Mutating a nanobody against a Paenibacillus phosphatase

Target, a phosphatase from Paenibacillus: MFRFIEDICEADSDVIVCAANGQGWMGGWLGKYIKMAGVAEALHYKTSGKIEKLSMQEAKRIQVIPGDVFITPCEEPLKAKYIFHAVTMKKPGQRSDLQYITECIKNIIRLAHKNELRSITIPLLGCGTGRLNEEDVLKIFQSCFLESGTLEFIIANPRLAKMNNNQ

Starting nanobody, numbered sequentially along the chain: QVQLQESGGGLVQAGGSLRLSCAASGSILSKYDVDWDRQAPGKQRELVATIYSDGRIEYADSVKGRFTISRDNAKNTVYLQMNSLKPEDTAVYYCNAFEVEDGGYARKYWGQGTQVTVSS

Predicted structure:
Amino acid sequence: MFRFIEDICEADSDVIVCAANGQGWMGGWLGKYIKMAGVAEALHYKTSGKIEKLSMQEAKRIQVIPGDVFITPCEEPLKAKYIFHAVTMKKPGQRSDLQYITECIKNIIRLAHKNELRSITIPLLGCGTGRLNEEDVLKIFQSCFLESGTLEFIIANPRLAKMNNNQ
Amino acid sequence: QVQLQESGGGLVQAGGSLRLSCAASGSILSKYDVDWDRQAPGKQRELVATIYSDGRIEYADSVKGRFTISRDNAKNTVYLQMNSLKPEDTAVYYCNAFEVEDGGYARKYWGQGTQVTVSS
Repeated sequence: MFRFIEDICEADSDVIVCAANGQGWMGGWLGKYIKMAGVAEALHYKTSGKIEKLSMQEAKRIQVIPGDVFITPCEEPLKAKYIFHAVTMKKPGQRSDLQYITECIKNIIRLAHKNELRSITIPLLGCGTGRLNEEDVLKIFQSCFLESGTLEFIIANPRLAKMNNNQ
Repeated sequence: QVQLQESGGGLVQAGGSLRLSCAASGSILSKYDVDWDRQAPGKQRELVATIYSDGRIEYADSVKGRFTISRDNAKNTVYLQMNSLKPEDTAVYYCNAFEVEDGGYARKYWGQGTQVTVSS
């Protein structure tokens, strides 16, 4: 059974997963001052844009493609150790694909194990501007998380957290 | 960077055996975690077996005792030995390699798959 929280920015897990694009862009200069819709944009606003420079540098250095996951250090006031950037689309605002979500989750699990991390807060990847169905993404999470061993997964979604009311 | 080619699939009677191969080029496969997954028509892709870069091995419950994953570093190849095959094992089998780099990223590579058909 999944644990749920409403606000990904309040996560206290080892890892916060960001729904990323292939450019690593999270909201730009304006996004520091105006909270835009989206997980990357919420993290960007909360951290006054402190993550974005390295996110864009790493996305470019790695030449990331959908399905890839890359790491940056976390920034205050977020409480996690690392941000895992799960690339769900090539450019900001593009549609995603369930195959990319599956690839992201498998890569997240391997990165977490390699870095000896135990807890992960993750949004429903690809469901915002990527336009994937939340139920389909949850089915993928269920399948992949069952095989993850000792990792604890917390799903960040305002609607599901309110429905489950277990915070 | 790494290219994977699966082979060894085919038609076999229930109770029979097949050995699948996943040959790699462009990089040394022993550096990667490698898994086999499979997809039957109309079903979700499911994990079958994993061999980690450190040598640990895991199997799905549905294949434990019947399938064996192994690695031959000299041939840069991972194998899936499938014994006591059942019609339920019919699927396209895919080899996947996971690159987990220093510097903190992970990327999945995969091949085109090989068909396994088990007749009753």

All structures here are predicted, and every effect comes from comparing computed interfaces, not from measurement.

1. Problem: What does K108L do in the binder's CDR3? Solution: Predicted binding is much stronger, and the variant becomes the baseline. Lys108 sits near the target's Lys106, positive against positive, whereas leucine rests against that lysine and Glu103. Trading repulsion for nonpolar contact probably explains the gain, along with new salt bridges elsewhere to the target's Lys114 and Arg61.

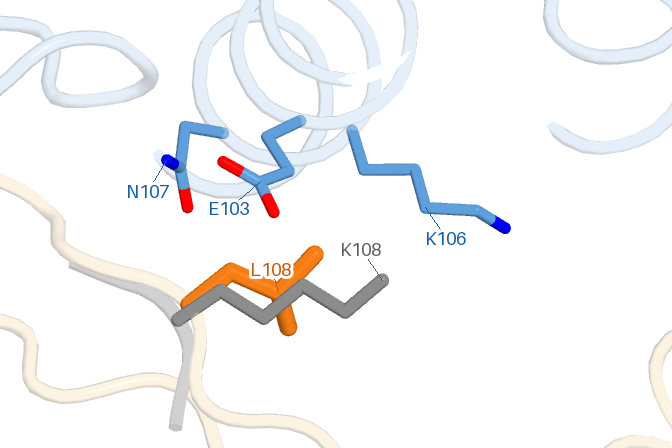
K108L near target Glu103, Lys106 and Asn107, with the old side chain gray, the new one orange and target residues blue. Each close-up shows one of several predicted models, with close polar atoms joined by dashes; the discussion ignores those that don't recur across predictions.

2. Problem: How does G103L/Y105F, also in CDR3, fare? Solution: It scores above the baseline and replaces it. Leu103 keeps glycine's backbone hydrogen bond to the target's Asn115 and adds side-chain contact with Asn115 and Tyr82. Phe105 covers the target's Ile62 and Phe70 just as tyrosine does. The added surface may help, but this variant cannot separate the mutations.

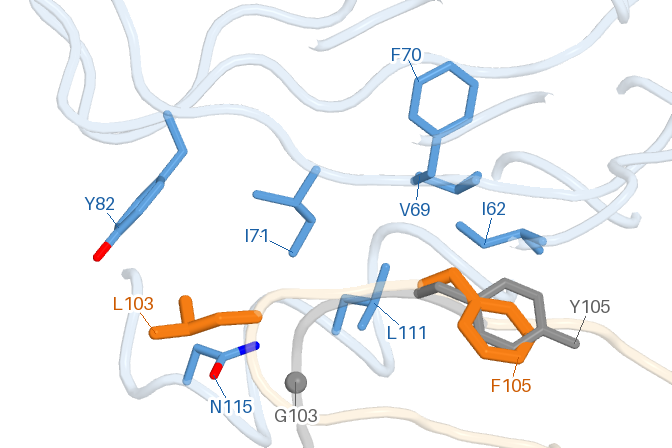
G103L/Y105F with target Ile62, Phe70, Tyr82 and Asn115.

3. Problem: What happens with the larger side chain of L108W? Solution: The variant is expected to be a weaker binder. Tryptophan reaches the target's Thr102 as well as Glu103 and Lys106, but the binder's framework loses two polar links: Asp37 to target Lys106, and Trp110 to target Glu103. The bulky ring seems to disturb its neighbors, and leucine stays.

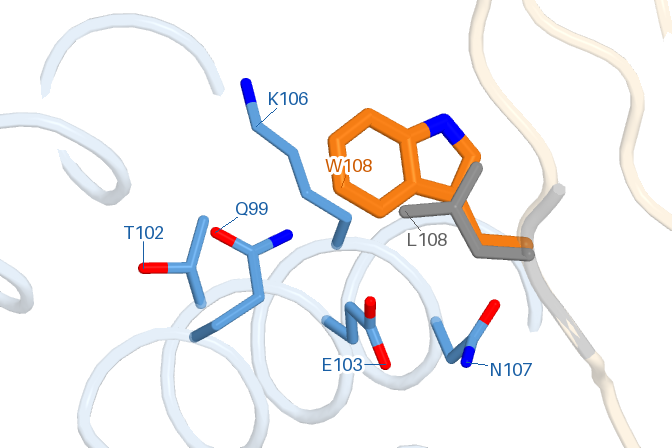
L108W beside target Thr102, Glu103 and Lys106.

4. Problem: How does valine compare with leucine in L103V? Solution: It scores below the baseline. Valine still touches the target's Tyr82 and keeps the backbone bond to Asn115, but no longer lies against Asn115, presumably because it is a carbon shorter.

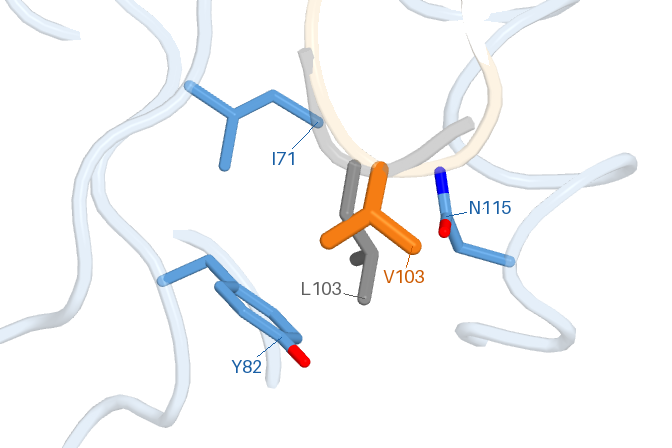
L103V with target Ile71, Tyr82 and Asn115.

5. Problem: What comes of Y52Q/A106E, spanning CDR2 and CDR3? Solution: Predicted binding is far weaker, and the nanobody cannot be placed reliably. In the baseline, Tyr52 only grazes the target's Arg110. Ala106 nestles against the target's Asn107 and Leu111, with backbone bonds to Val69 and Asn107. A charged glutamate plausibly fits that snug site poorly, though neither mutation is tested alone.

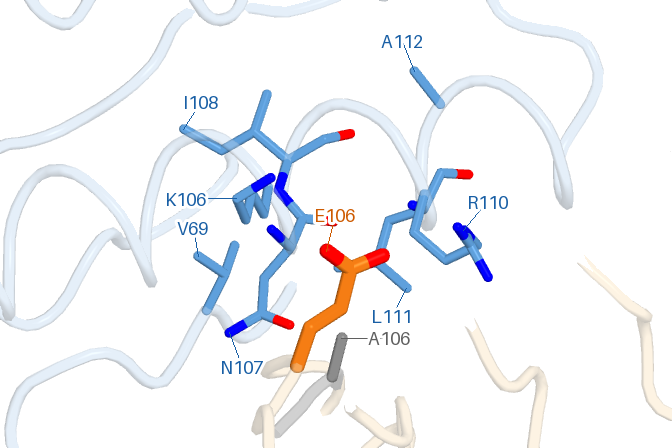
A106E laid onto the baseline's pose, among target Val69, Asn107 and Leu111.

6. Problem: What is the combined effect of E101R/L103S/L108M in CDR3? Solution: The variant scores about level with the baseline, which stays. Arg101 gives up glutamate's salt bridge to the target's Arg61 but also ends an unfavorable approach to the target's Glu58. Ser103 keeps only the backbone bond to target Asn115, while Met108 reproduces leucine's contacts. Gains and losses may cancel.

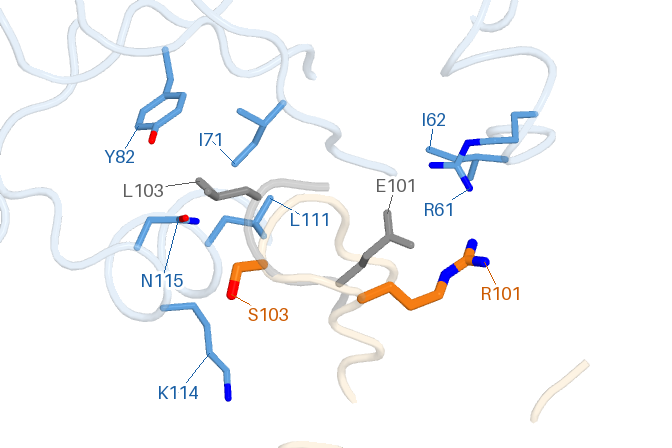
E101R and L103S near target Arg61, Ile62, Tyr82 and Asn115.

7. Problem: Does V100I in CDR3 change anything? Solution: Predicted binding is essentially unchanged, so valine remains. Isoleucine keeps the contact with the target's Lys114 and also reaches Arg110, but that extra touch brings no evident benefit.

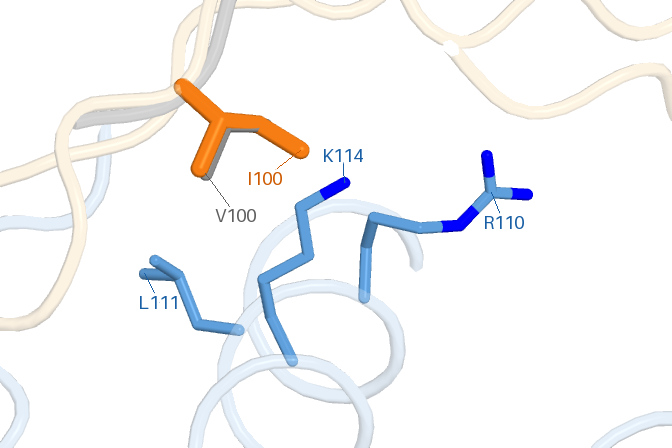
V100I beside target Arg110, Leu111 and Lys114.

8. Problem: How does the binder respond to E58D/V100I/G104K/F105Y? Solution: It is expected to bind more strongly, and all four mutations enter the baseline. Its position 58, in CDR2, has no lasting target contact before or after. Ile100 stays on the target's Lys114, Lys104 preserves the backbone bond to Ile71, and Tyr105 exchanges Phe70 for Asp68 while holding Ile62. Elsewhere, the binder's Asp35 gains a salt bridge to target Lys106, its Glu101 escapes target Glu58, and its Leu103 moves from target Tyr82 and Asn115 onto Lys114. Better charge pairing may be responsible, but no single mutation can take the credit.

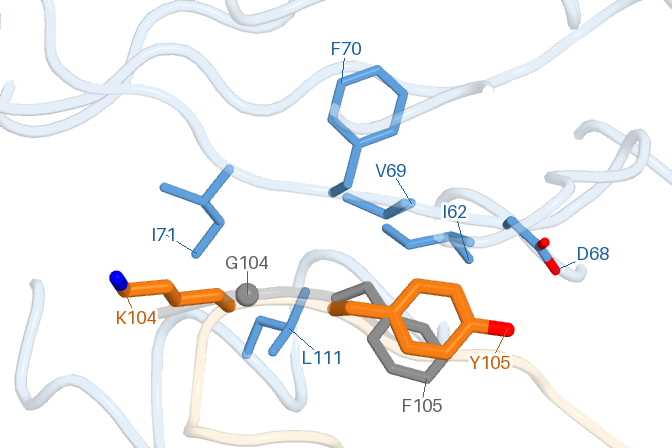
G104K and F105Y with target Ile62, Asp68, Phe70 and Ile71.

9. Problem: What does D33R/R56F do in CDR1 and CDR2? Solution: The variant scores far below the baseline, with no dependable binding position. The baseline's Asp33 forms salt bridges with the target's Arg110 and Lys114, while its Arg56 has no consistent partner. Putting a positive charge against two others is the likely cause, although R56F could contribute.

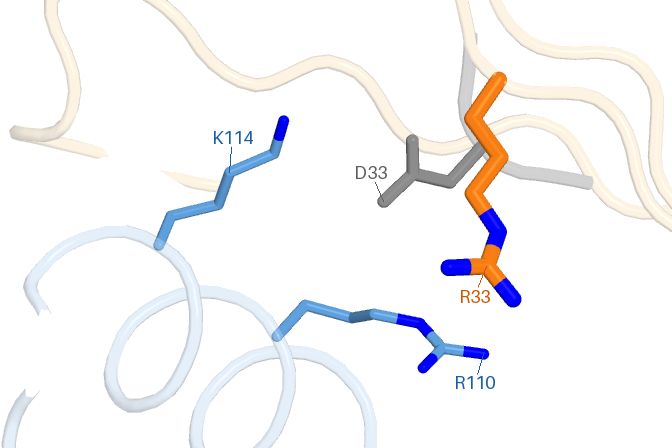
D33R with target Arg110 and Lys114.

10. Problem: Are aspartate and glutamate interchangeable in the CDR1 mutation D35E? Solution: Predicted binding is weaker with glutamate. Both salt bridges, to the target's Lys106 and Arg110, survive, but the binder's Tyr52 loses contact with Arg110. The longer side chain may nudge that arginine, suggesting that reach matters as well as charge.

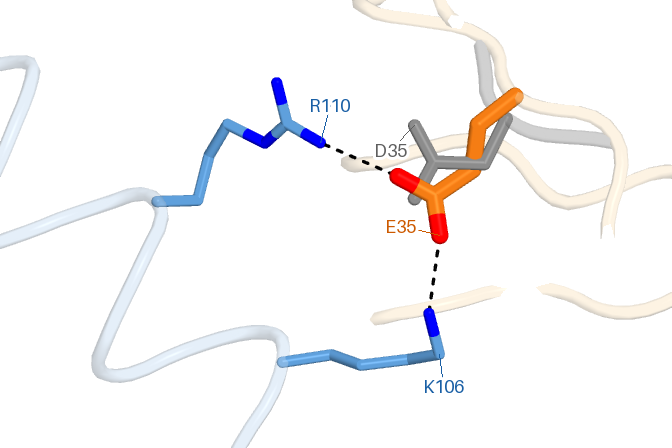
D35E with target Lys106 and Arg110.

11. Problem: Where does T50I/I100V/L103H/K104R land? Solution: It lands below the baseline. The binder's position 50 only skims the target's Arg110 either way, and Val100 still meets Lys114. His103 adds a hydrogen bond to that lysine's backbone, but Arg104 brings a like charge near the target's Arg61. The bridge from binder Asp35 to target Lys106 also disappears, as do framework contacts with the target's Lys139 and Ser143. Together these costs appear to outweigh the new bond.

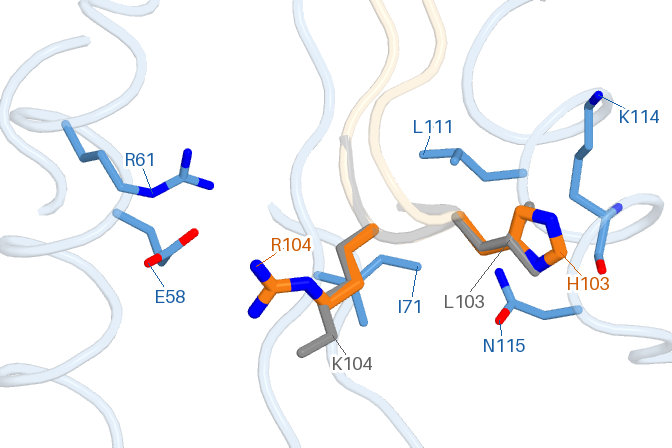
L103H and K104R near target Arg61, Ile71, Lys114 and Asn115.

12. Problem: What follows from removing polar groups with Y52F/E101V/Y105F? Solution: The variant is expected to be a stronger binder and is carried forward. Phe52 still leans on the target's Arg110, and Phe105 on Ile62 and Asp68. Val101 loses the salt bridge to target Arg61 and finds no stable replacement. That bridge looks dispensable, but the contacts do not explain the gain.

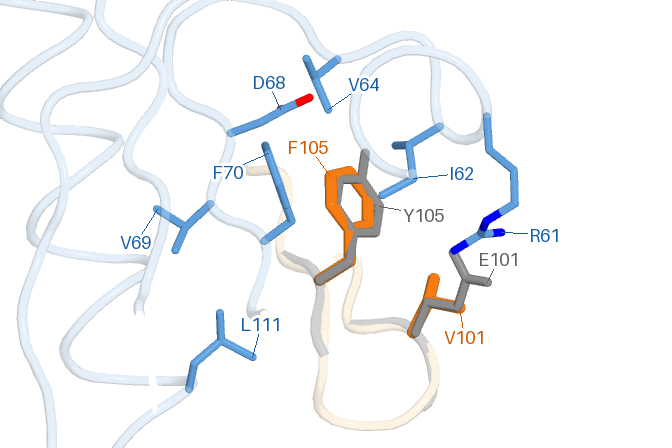
E101V and Y105F with target Arg61, Ile62 and Asp68.

13. Problem: How does S53N/L103G/F105Y compare? Solution: Its predicted binding is weaker. In CDR2, Asn53 brushes the target's Lys114 as lightly as serine does, and in CDR3, Tyr105 adds contact with target Phe70. Gly103, however, loses leucine's hold on Lys114, and the binder's Asp33 and Phe52 no longer press against target Arg110. Looser contact along this helix may be the cause.

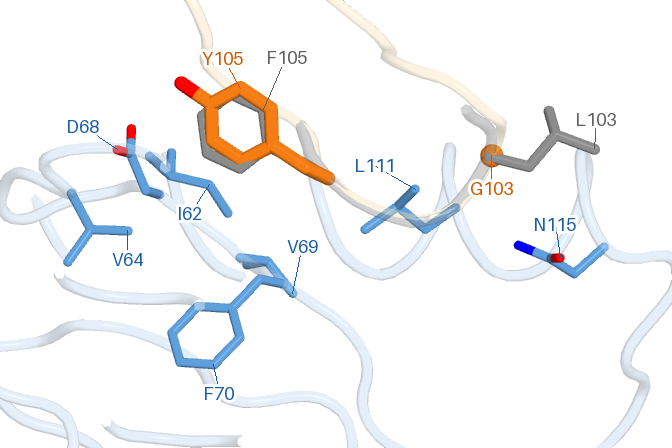
L103G and F105Y near target Ile62, Asp68, Phe70 and Asn115.

14. Problem: What is the effect of D35N/F98E/F105E? Solution: It scores far below the baseline, and no trustworthy complex emerges. The mutations remove the charge that pairs Asp35 with the target's Lys106 and Arg110, the Phe98 ring that lies on those same residues, and the Phe105 ring beside the target's Ile62 and Asp68. Glu105 could also repel Asp68. Any of these might do the damage.

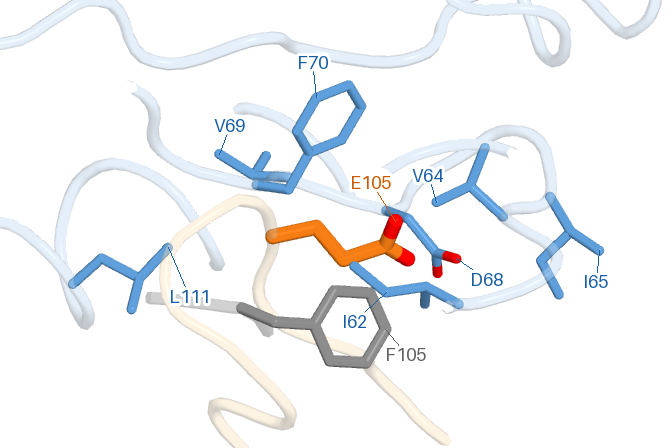
F105E laid onto the baseline's pose, near target Ile62, Asp68 and Phe70.

15. Problem: How does R56S/I100T/K104Y/L108G perform? Solution: The variant is expected to be a much weaker binder. Position 56 remains without a regular partner, and Tyr104 adds side-chain contact with the target's Ile71. Thr100 trades nonpolar contact with target Arg110 and Lys114 for a backbone bond to Lys114, while Gly108 abandons target Glu103 and Lys106. The bridge from binder Asp33 to Lys114 goes too. Stripping two hydrophobic side chains is a plausible explanation, though their shares are unknown.

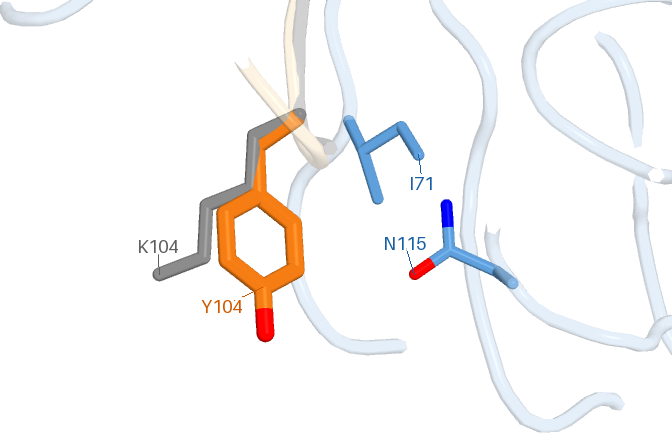
K104Y with target Ile71 and Asn115.

16. Problem: What does L103G do alone? Solution: Predicted binding is weaker, so leucine stays. The backbone bond to the target's Asn115 persists, but contact with Lys114 vanishes, and the binder's Phe52 slips off target Arg110. This isolates a contribution from the leucine side chain and could account for the result of variant 13.

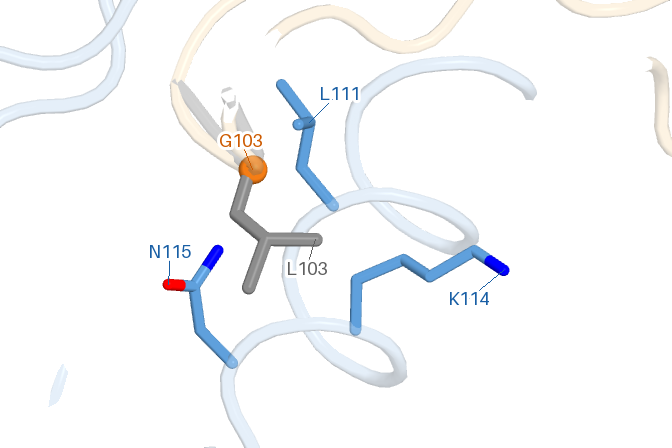
L103G with target Leu111, Lys114 and Asn115.

The best design is variant 12, which carries Y52F/E58D/V100I/E101V/G103L/G104K/Y105F/K108L. Its interface is modelled with confidence, and its predicted binding is far stronger than the starting nanobody's.

Final sequence: QVQLQESGGGLVQAGGSLRLSCAASGSILSKYDVDWDRQAPGKQRELVATIFSDGRIDYADSVKGRFTISRDNAKNTVYLQMNSLKPEDTAVYYCNAFEIVDLKFARLYWGQGTQVTVSS

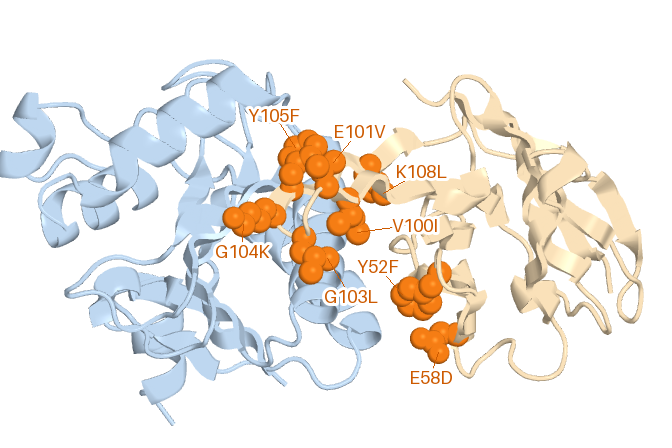
The final complex, with the target pale blue, the binder pale orange and side chains that differ from the start as orange spheres.

What does this target want? The predictions favor a binder that meets the positive helix face of target Lys106, Arg110 and Lys114 with both acids and hydrophobic side chains. Binder Asp33, Asp35 and Asp37 supply the salt bridges, with aspartate preferred over glutamate at 35. Binder Phe52, Phe98 and isoleucine or valine at 100 supply nonpolar cover. Leucine is favored at binder position 108, the site of the clearest gain, and at 103, where it beats both valine and glycine.

The best models also pair the CDR3 backbone at 104 and 106 with the target's Ile71 and Val69. They keep a small alanine at 106, an aromatic ring at 105 against target Ile62, and Arg107 bridging to target Asp68, although these preferences are not tested singly.

The predictions argue against positive charge facing the basic helix, and against tryptophan at binder position 108. With less certainty, since the mutations come in groups, they also disfavor glycine at 108 and glutamate at 98, 105 or 106.